User: The target is the cell division protein ZapA from Chitinophagales bacterium, and the binder is an antibody Fv.

ZapA sequence: MSDTISINITIADRTYPIKVKANEQILIKEAERLINDKLYQFQMQFTGQEKLDYLAMSALMNVVEVMKINEEGTAVNEQVNKKLSEAELLVSEGLRKP

Starting antibody, VH and VL each numbered sequentially from 1: VH: QVQLVQSGAEVKKPGASVKVSCKASGYTFTGYSISWVRQAPGQGLEWMGVIFPDLGPKYAQKLQGRVTMTTDTSTSTAYMELRSLRSDDTAVYYCARLQYKALDVWGQGTTVTVSS VL: DIQMTQSPSSLSASVGDRVTITCRASEDISNYFSWYQQKPGKAPKLLIYAADDLQTGVPSRFSGSGSGTDFTLTISSLQPEDFATYYCQQSGNGFTFGQGTKLEIK

Here is the predicted structure of the unmutated complex.
Amino acid sequence: MSDTISINITIADRTYPIKVKANEQILIKEAERLINDKLYQFQMQFTGQEKLDYLAMSALMNVVEVMKINEEGTAVNEQVNKKLSEAELLVSEGLRKP
Amino acid sequence: QVQLVQSGAEVKKPGASVKVSCKASGYTFTGYSISWVRQAPGQGLEWMGVIFPDLGPKYAQKLQGRVTMTTDTSTSTAYMELRSLRSDDTAVYYCARLQYKALDVWGQGTTVTVSS
Amino acid sequence: DIQMTQSPSSLSASVGDRVTITCRASEDISNYFSWYQQKPGKAPKLLIYAADDLQTGVPSRFSGSGSGTDFTLTISSLQPEDFATYYCQQSGNGFTFGQGTKLEIK
Repeated sequence: MSDTISINITIADRTYPIKVKANEQILIKEAERLINDKLYQFQMQFTGQEKLDYLAMSALMNVVEVMKINEEGTAVNEQVNKKLSEAELLVSEGLRKP
Repeated sequence: QVQLVQSGAEVKKPGASVKVSCKASGYTFTGYSISWVRQAPGQGLEWMGVIFPDLGPKYAQKLQGRVTMTTDTSTSTAYMELRSLRSDDTAVYYCARLQYKALDVWGQGTTVTVSS
Repeated sequence: DIQMTQSPSSLSASVGDRVTITCRASEDISNYFSWYQQKPGKAPKLLIYAADDLQTGVPSRFSGSGSGTDFTLTISSLQPEDFATYYCQQSGNGFTFGQGTKLEIK
């Protein structure tokens, strides 16, 4: 696991050599794809802007999505905890019967 | 693995509409755009439009006003509807997944025949 | 409206030959360019994306080159399964396919 590899990533048509852990290569290439895909969506829908503008919009949309996912995760965790408490109560009631 | 499976062949009369479905599997549907491409008999490929997950559709200018592209994320299905059909709309219609700037996975195609 | 012109429209070649197909864009599209292969009755298959990147599962005898307006697909040693129609595509502003190049066995 001590292996670090050098890979190239391309964002907004600029290529960057980076060193990453071998087991993170897939995740990093997926992040590269997501940034470029969102950038491309803006480029296709809104012509006449600079590459930096499209990259800024991509960054904004991806960060908003992360913030929404985090908010949803908090709500799901609260619901799961409520369900576990309900199940614990049912088990406790069953054990008390003669 | 990654698959796009399209609805079956259609025979239509001029003036009618057709709605072709494209069901995706093997990947996170909302993470990718779907493009539609058609091919008339003996002819090349013609791009019809794309539907972006966050920004909605963009249509080829030639088809603007006659085509509607939608998705249903609960069933991982994309739809393309072409209205006011003409005989020169006879073609095989493909859906394809857009990854960045290329169409990396294609459906099997849906033959639409428009005849009087 | 970016036009894509392929050359040649058709080509006859023998197994083992080196084959080159070219595509010219009417304006600079950087590397927003792809090559597809299509066999009769089948959907197109992506071969090359970003002008020179090989799609997963495509044999290494296929290669792409070019940037800007002039692009080339090369098959280094033609195999029987390579006889098909090849399409280029720009994705810089909308999508436009070339008219196709039919590769036939000699």

All structures here are computed, and so are the outcomes: each effect is read from a structure prediction model's view of the interface, and no experiment has confirmed any of it. The first step puts lysine at VL Y32, in CDR-L1. Does Y32K raise, lower or preserve predicted binding?

Expert: It lowers it, so the starting antibody stays the parent sequence. VL Y32 hydrogen-bonds to ZapA's D13 and K51 and packs against D13 and Y40. The model cannot place K32 with any confidence. A likely reason is charge: VH K101 already forms a salt bridge with D13, so a second lysine brings more positive charge to a spot that also holds K51.

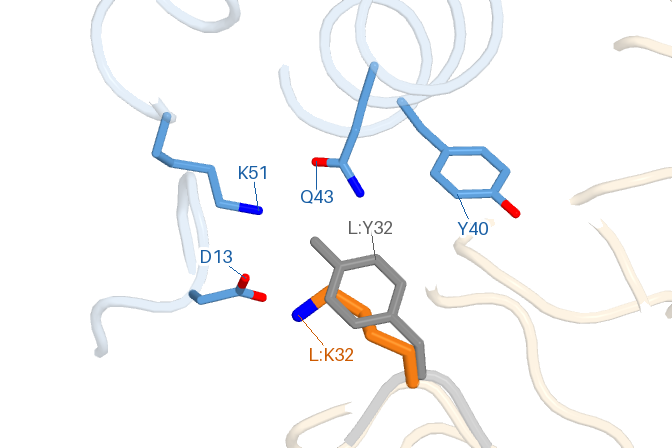
Close-up of VL Y32K laid onto the earlier design's pose, with the old side chain gray, the new one orange and ZapA's D13, Y40, Q43 and K51 blue. Throughout, dashed lines are the polar contacts of just the one model drawn; a bond that most other predictions lack is treated as absent in the text.

User: The next step moves to CDR-H1, with VH Y32H. Is that replacement predicted to favour or disfavour binding?

Expert: It does neither; the prediction is about level, and Y32 stays in the parent sequence. Y32 both hydrogen-bonds to ZapA's R33 and packs on it. H32 keeps the hydrogen bond but loses the packing. Histidine is also a polar ring, which probably explains why so little changes.

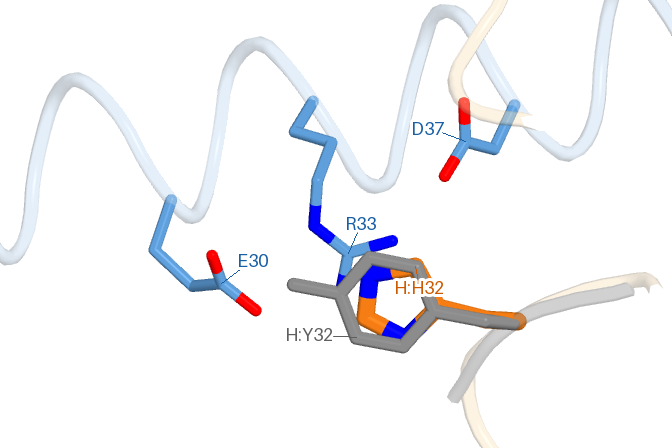
Close-up of VH Y32H beside ZapA's E30, R33 and D37.

User: In CDR-H2, VH G56T gives a glycine a side chain. Is the variant predicted to improve on the parent sequence?

Expert: No, it is a large step backward, and G56 stays. G56 touches ZapA through its backbone, which hydrogen-bonds to Q45. With T56 the model no longer finds a dependable position for the residue. The likely problem is bulk: glycine has no side chain, and threonine needs room that this close contact may not offer.

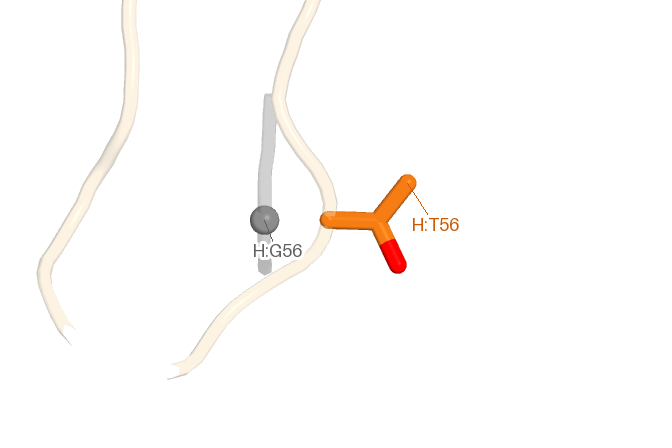
Close-up of VH G56T laid onto the earlier design's pose, with no ZapA residue near enough to be drawn.

User: The next step joins two replacements, VH Y100Q in CDR-H3 and VL F95I in CDR-L3. Does Y100Q/F95I raise, lower or preserve predicted binding?

Expert: It preserves it, roughly, so neither replacement is carried forward. Y100 hydrogen-bonds to ZapA's D13, packs on N36 and Y40, and makes a backbone hydrogen bond to D37. Q100 keeps only the backbone bond. F95 packs on Y40 and M44, while I95 has just a faint contact with Y40. VH K101 also loses its salt bridge with D13, but VH W47 and V50 now pack on M44. Those gains may offset the losses, though the pair hides what each replacement does alone.

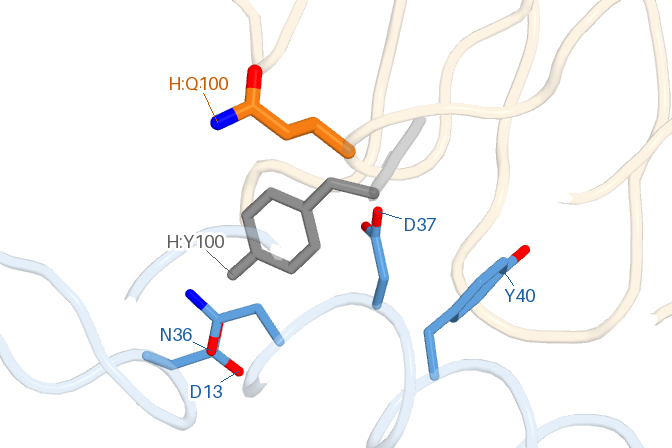
Close-up of VH Y100Q near ZapA's D13, N36, D37 and Y40.

User: VH L98 is also in CDR-H3. Would L98Y favour or disfavour predicted binding?

Expert: It disfavours it, and L98 stays. The leucine packs on ZapA's Y40, a greasy contact with an aromatic ring. Y98 has no reliable predicted position. Tyrosine could in principle stack on Y40, so size is the likelier obstacle: the larger ring may not fit where leucine does.

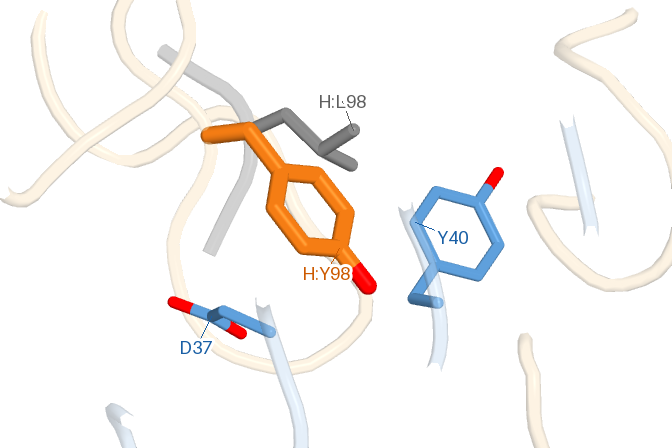
Close-up of VH L98Y near ZapA's D37 and Y40.

User: Now VH Y32H returns, joined to K101R in CDR-H3. Is Y32H/K101R predicted to be an improvement on the parent sequence?

Expert: Yes, an improvement, and both replacements enter the parent sequence. H32 here keeps both the hydrogen bond to ZapA's R33 and the packing on it. K101 had a salt bridge with D13; R101 instead packs on Y40 and hydrogen-bonds to Q43. VH S33 gains a hydrogen bond to Q41, and W47 and V50 pack on M44, while Y100 loses its hydrogen bond to D13. Since Y32H alone was level, R101 probably matters, by itself or together with H32, but K101R was not tried alone.

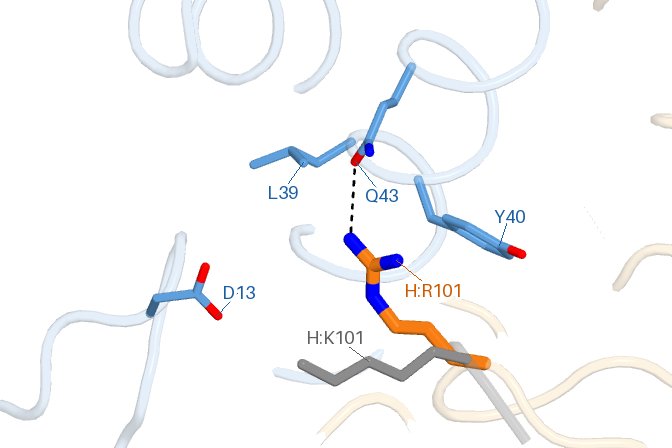
Close-up of VH K101R near ZapA's D13, L39, Y40 and Q43.

User: The next step pairs VH F52P, in CDR-H2, with VH Y100H, in CDR-H3. Does F52P/Y100H raise, lower or preserve predicted binding?

Expert: It preserves it, more or less, and the parent sequence is unchanged. P52 still packs on ZapA's Q41 but gives up F52's contacts with M44 and Q45. H100 matches Y100, packing on R33 with a backbone hydrogen bond to D37. Elsewhere, VH P57 loses its backbone hydrogen bond to Q45, and VL S91 trades one to Y40 for packing on the same residue. The contacts do not clearly explain why the losses cost so little.

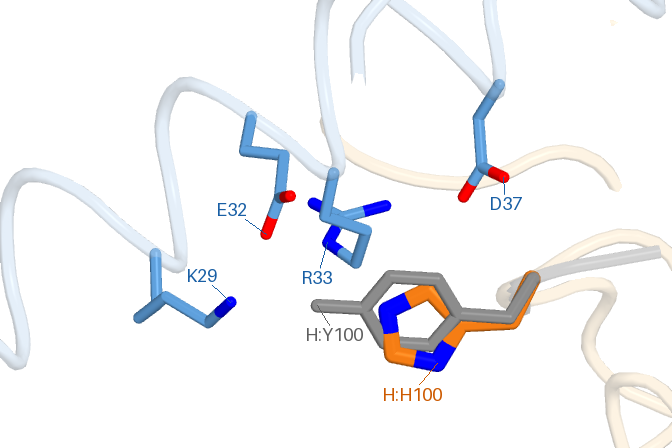
Close-up of VH Y100H near ZapA's K29, E32, R33 and D37.

User: Two light-chain replacements seen before now come together, VL Y32K and F95I. Is Y32K/F95I predicted to favour or disfavour binding?

Expert: It favours it, and both join the parent sequence. K32 forms a salt bridge with ZapA's D13, where Y32 had a hydrogen bond and packing. I95 again has only a faint contact with Y40, against F95's packing on Y40 and M44. Y32K looked worse in the starting antibody, but there VH K101 was paired with D13. R101 has since turned to Y40 and Q43, which plausibly leaves D13 free for K32. F95I may also contribute; the pair cannot say.

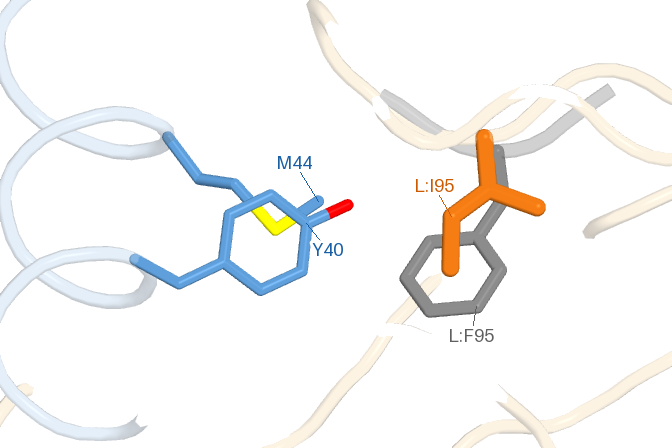
Close-up of VL F95I near ZapA's Y40 and M44.

User: Back in CDR-H2, the next replacement is VH P57I. Is it predicted to be an improvement on the parent sequence?

Expert: Yes, an improvement, and I57 is carried forward. The residue's own contact is unchanged, a backbone hydrogen bond to ZapA's Q45. The differences are in its neighbours: F52 leaves M44 and packs on D37 and K38, and L55 reaches K38. D54 loses its salt bridge with K38 but also moves away from E65, which has the same charge. The gain therefore probably comes through the rest of the loop and not from a new contact by isoleucine.

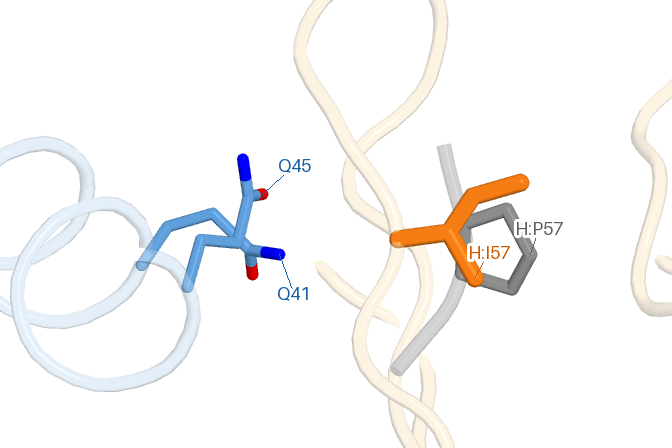
Close-up of VH P57I near ZapA's Q41 and Q45.

User: VH L55D puts a charge in that same loop. Does it raise, lower or preserve predicted binding?

Expert: It preserves it, approximately, and L55 stays. L55 packs on ZapA's K38, Q41, F42 and M61, whereas D55 has no lasting contact. In exchange, D54 regains its salt bridge with K38, and F52 swings from D37 and K38 to M44 and Q45. G56 loses a backbone hydrogen bond to Q41. The restored charge pairing may make up for the lost greasy packing.

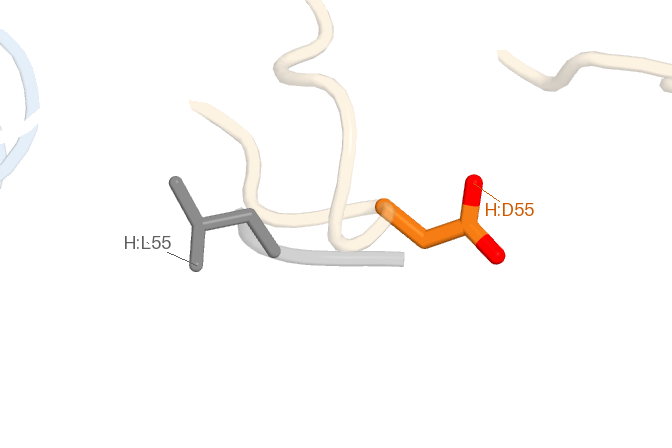
Close-up of VH L55D with the old binder laid onto the new pose, and no ZapA residue near enough to be drawn.

User: What about VH Y100L in CDR-H3? Is it predicted to favour or disfavour binding?

Expert: Neither; it comes out about equal, and Y100 remains. Both side chains pack on ZapA's R33, and both residues keep the backbone hydrogen bond to D37. With the same contacts, a level prediction is unsurprising, and it suggests that the tyrosine's ring and hydroxyl add little here.

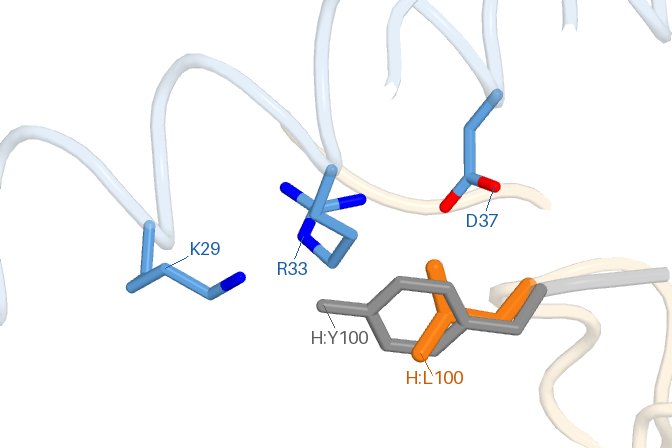
Close-up of VH Y100L near ZapA's K29, R33 and D37.

User: VH F52 now gets leucine in place of its ring. Is F52L predicted to improve on the parent sequence?

Expert: No, it is far worse, and F52 stays. F52 packs on ZapA's D37, K38 and Q41, and the model has no settled position for L52. Leucine is greasy but lacks the flat aromatic ring, which may matter in this arrangement. That is only part of an answer, because F52P was tolerated alongside Y100H before I57 came in and F52 shifted.

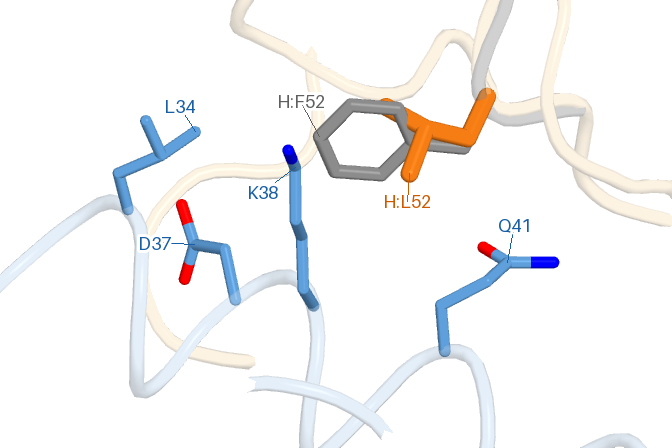
Close-up of VH F52L laid onto the earlier design's pose, near ZapA's L34, D37, K38 and Q41.

User: The next step combines VH K58R, in CDR-H2, with VH R101F, in CDR-H3. Does K58R/R101F raise, lower or preserve predicted binding?

Expert: It lowers it, by a wide margin, so K58 and R101 both stay. K58 packs on ZapA's M44 and Q45; R101 packs on Y40 and hydrogen-bonds to Q43. Neither new residue is placed with confidence. Phenylalanine cannot make a side-chain hydrogen bond to Q43, which may be part of the cost, but the step does not show which replacement does the damage.

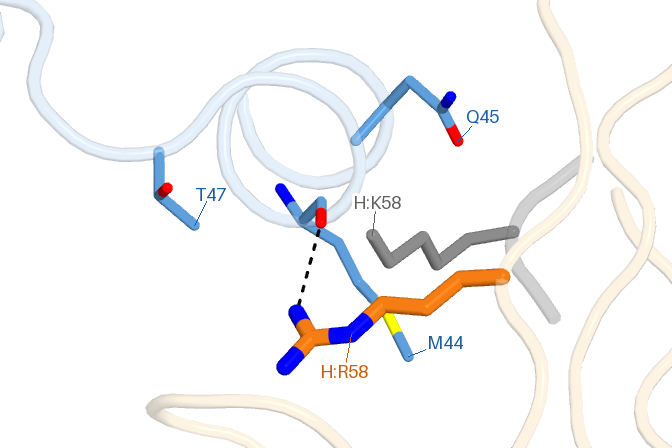
Close-up of VH K58R near ZapA's M44, Q45 and T47.

User: VH H32 in CDR-H1 is tried as aspartate. Would H32D favour or disfavour predicted binding?

Expert: It disfavours it, and H32 stays. An acid facing ZapA's R33 sounds attractive, yet D32 forms no stable contact, and H32's packing on R33 is lost. G31 loses its backbone hydrogen bond to R33 as well. S33 gains a hydrogen bond to Q41, and F52 moves from D37 and K38 to M44 and Q45. Losing the ring's contact probably hurts; the contacts do not show why the opposite charges fail to pair.

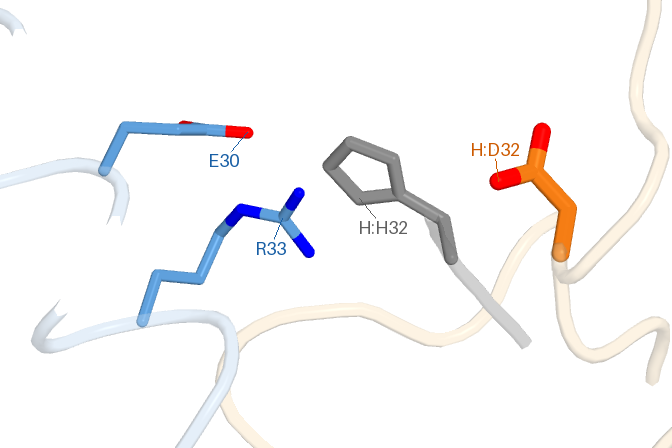
Close-up of VH H32D near ZapA's E30 and R33.

User: VH Y100Q comes back, this time on its own. Is it predicted to be an improvement on the parent sequence?

Expert: Yes, an improvement, and Q100 is carried forward. The backbone hydrogen bond to ZapA's D37 remains, while Y100's packing on R33 disappears. The contacts alone do not explain a gain. Glutamine's polarity may suit this charged surface better, and by now Y100 has less to give up than in the starting antibody, where it also touched D13, N36 and Y40.

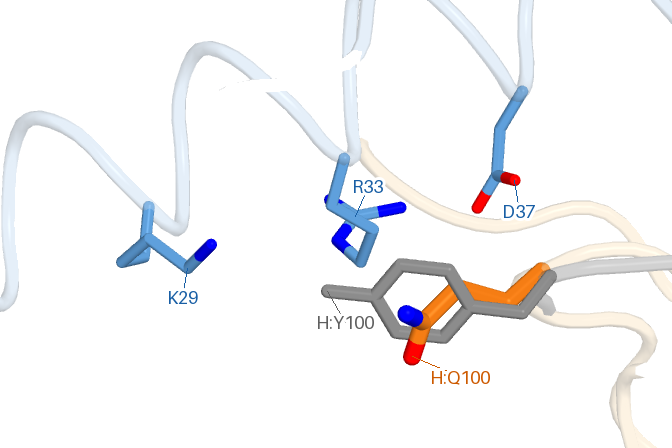
Close-up of VH Y100Q near ZapA's K29, R33 and D37.

User: Finally, VH L98G strips the side chain from a CDR-H3 position. Does it raise, lower or preserve predicted binding?

Expert: It lowers it, severely, and L98 stays. L98 packs on ZapA's Y40, and G98 has nothing to replace that with. F52 also loses D37 and K38, and G56 its backbone hydrogen bond to Q41; W47 packing on M44 is the one gain. Losing the greasy side chain is the likeliest cause, perhaps made worse by glycine's flexibility.

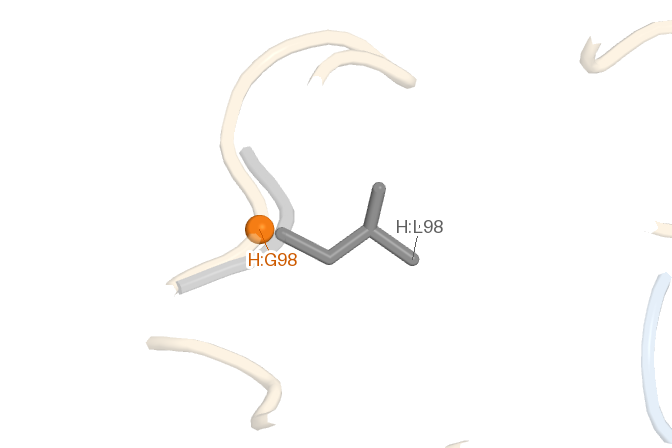
Close-up of VH L98G with the old binder laid onto the new pose, and no ZapA residue near enough to be drawn.

User: Which sequence is the overall best, then?

Expert: The parent sequence as Y100Q left it, predicted to be far better than the starting antibody. It carries Y32H, P57I, Y100Q and K101R in VH, and Y32K and F95I in VL.

Final antibody: VH: QVQLVQSGAEVKKPGASVKVSCKASGYTFTGHSISWVRQAPGQGLEWMGVIFPDLGIKYAQKLQGRVTMTTDTSTSTAYMELRSLRSDDTAVYYCARLQQRALDVWGQGTTVTVSS VL: DIQMTQSPSSLSASVGDRVTITCRASEDISNKFSWYQQKPGKAPKLLIYAADDLQTGVPSRFSGSGSGTDFTLTISSLQPEDFATYYCQQSGNGITFGQGTKLEIK

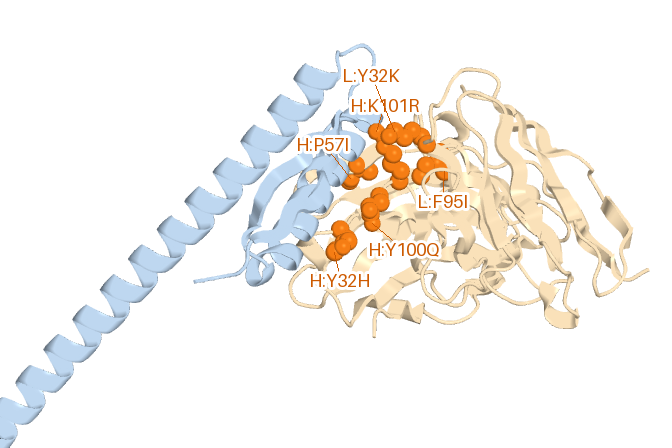
The whole final complex, with ZapA pale blue, the antibody pale orange and the side chains that differ from the start shown as orange spheres.

User: So what does this target want from a binder?

Expert: The predictions favor a greasy, mid-sized side chain against ZapA's Y40: at VH 98, leucine beats both tyrosine and glycine. They favor an aromatic ring at VH 52 over D37, K38 and Q41, with leucine a poor substitute, and a bare glycine at VH 56, where the backbone does the bonding. At VH 32, a polar ring suits R33 and aspartate does not.

Charge has to be placed with its neighbours in mind. Lysine at VL 32 pairs with D13 once VH 101 is an arginine turned towards Y40 and Q43, though K32 succeeds only in company with F95I, and R101 arrives together with H32. Keeping K58 and R101 is the safer choice, since replacing both is costly and the blame cannot be divided.

Other positions are more forgiving. VH 100 mainly needs its backbone bond to D37, and glutamine is the best side chain tried there in the later parent. VH 55 accepts leucine or aspartate about equally, and isoleucine at VH 57 helps, apparently through its neighbours. What to avoid is bulk at VH 56, an empty space facing Y40, and a second positive charge near D13 when one is already paired there.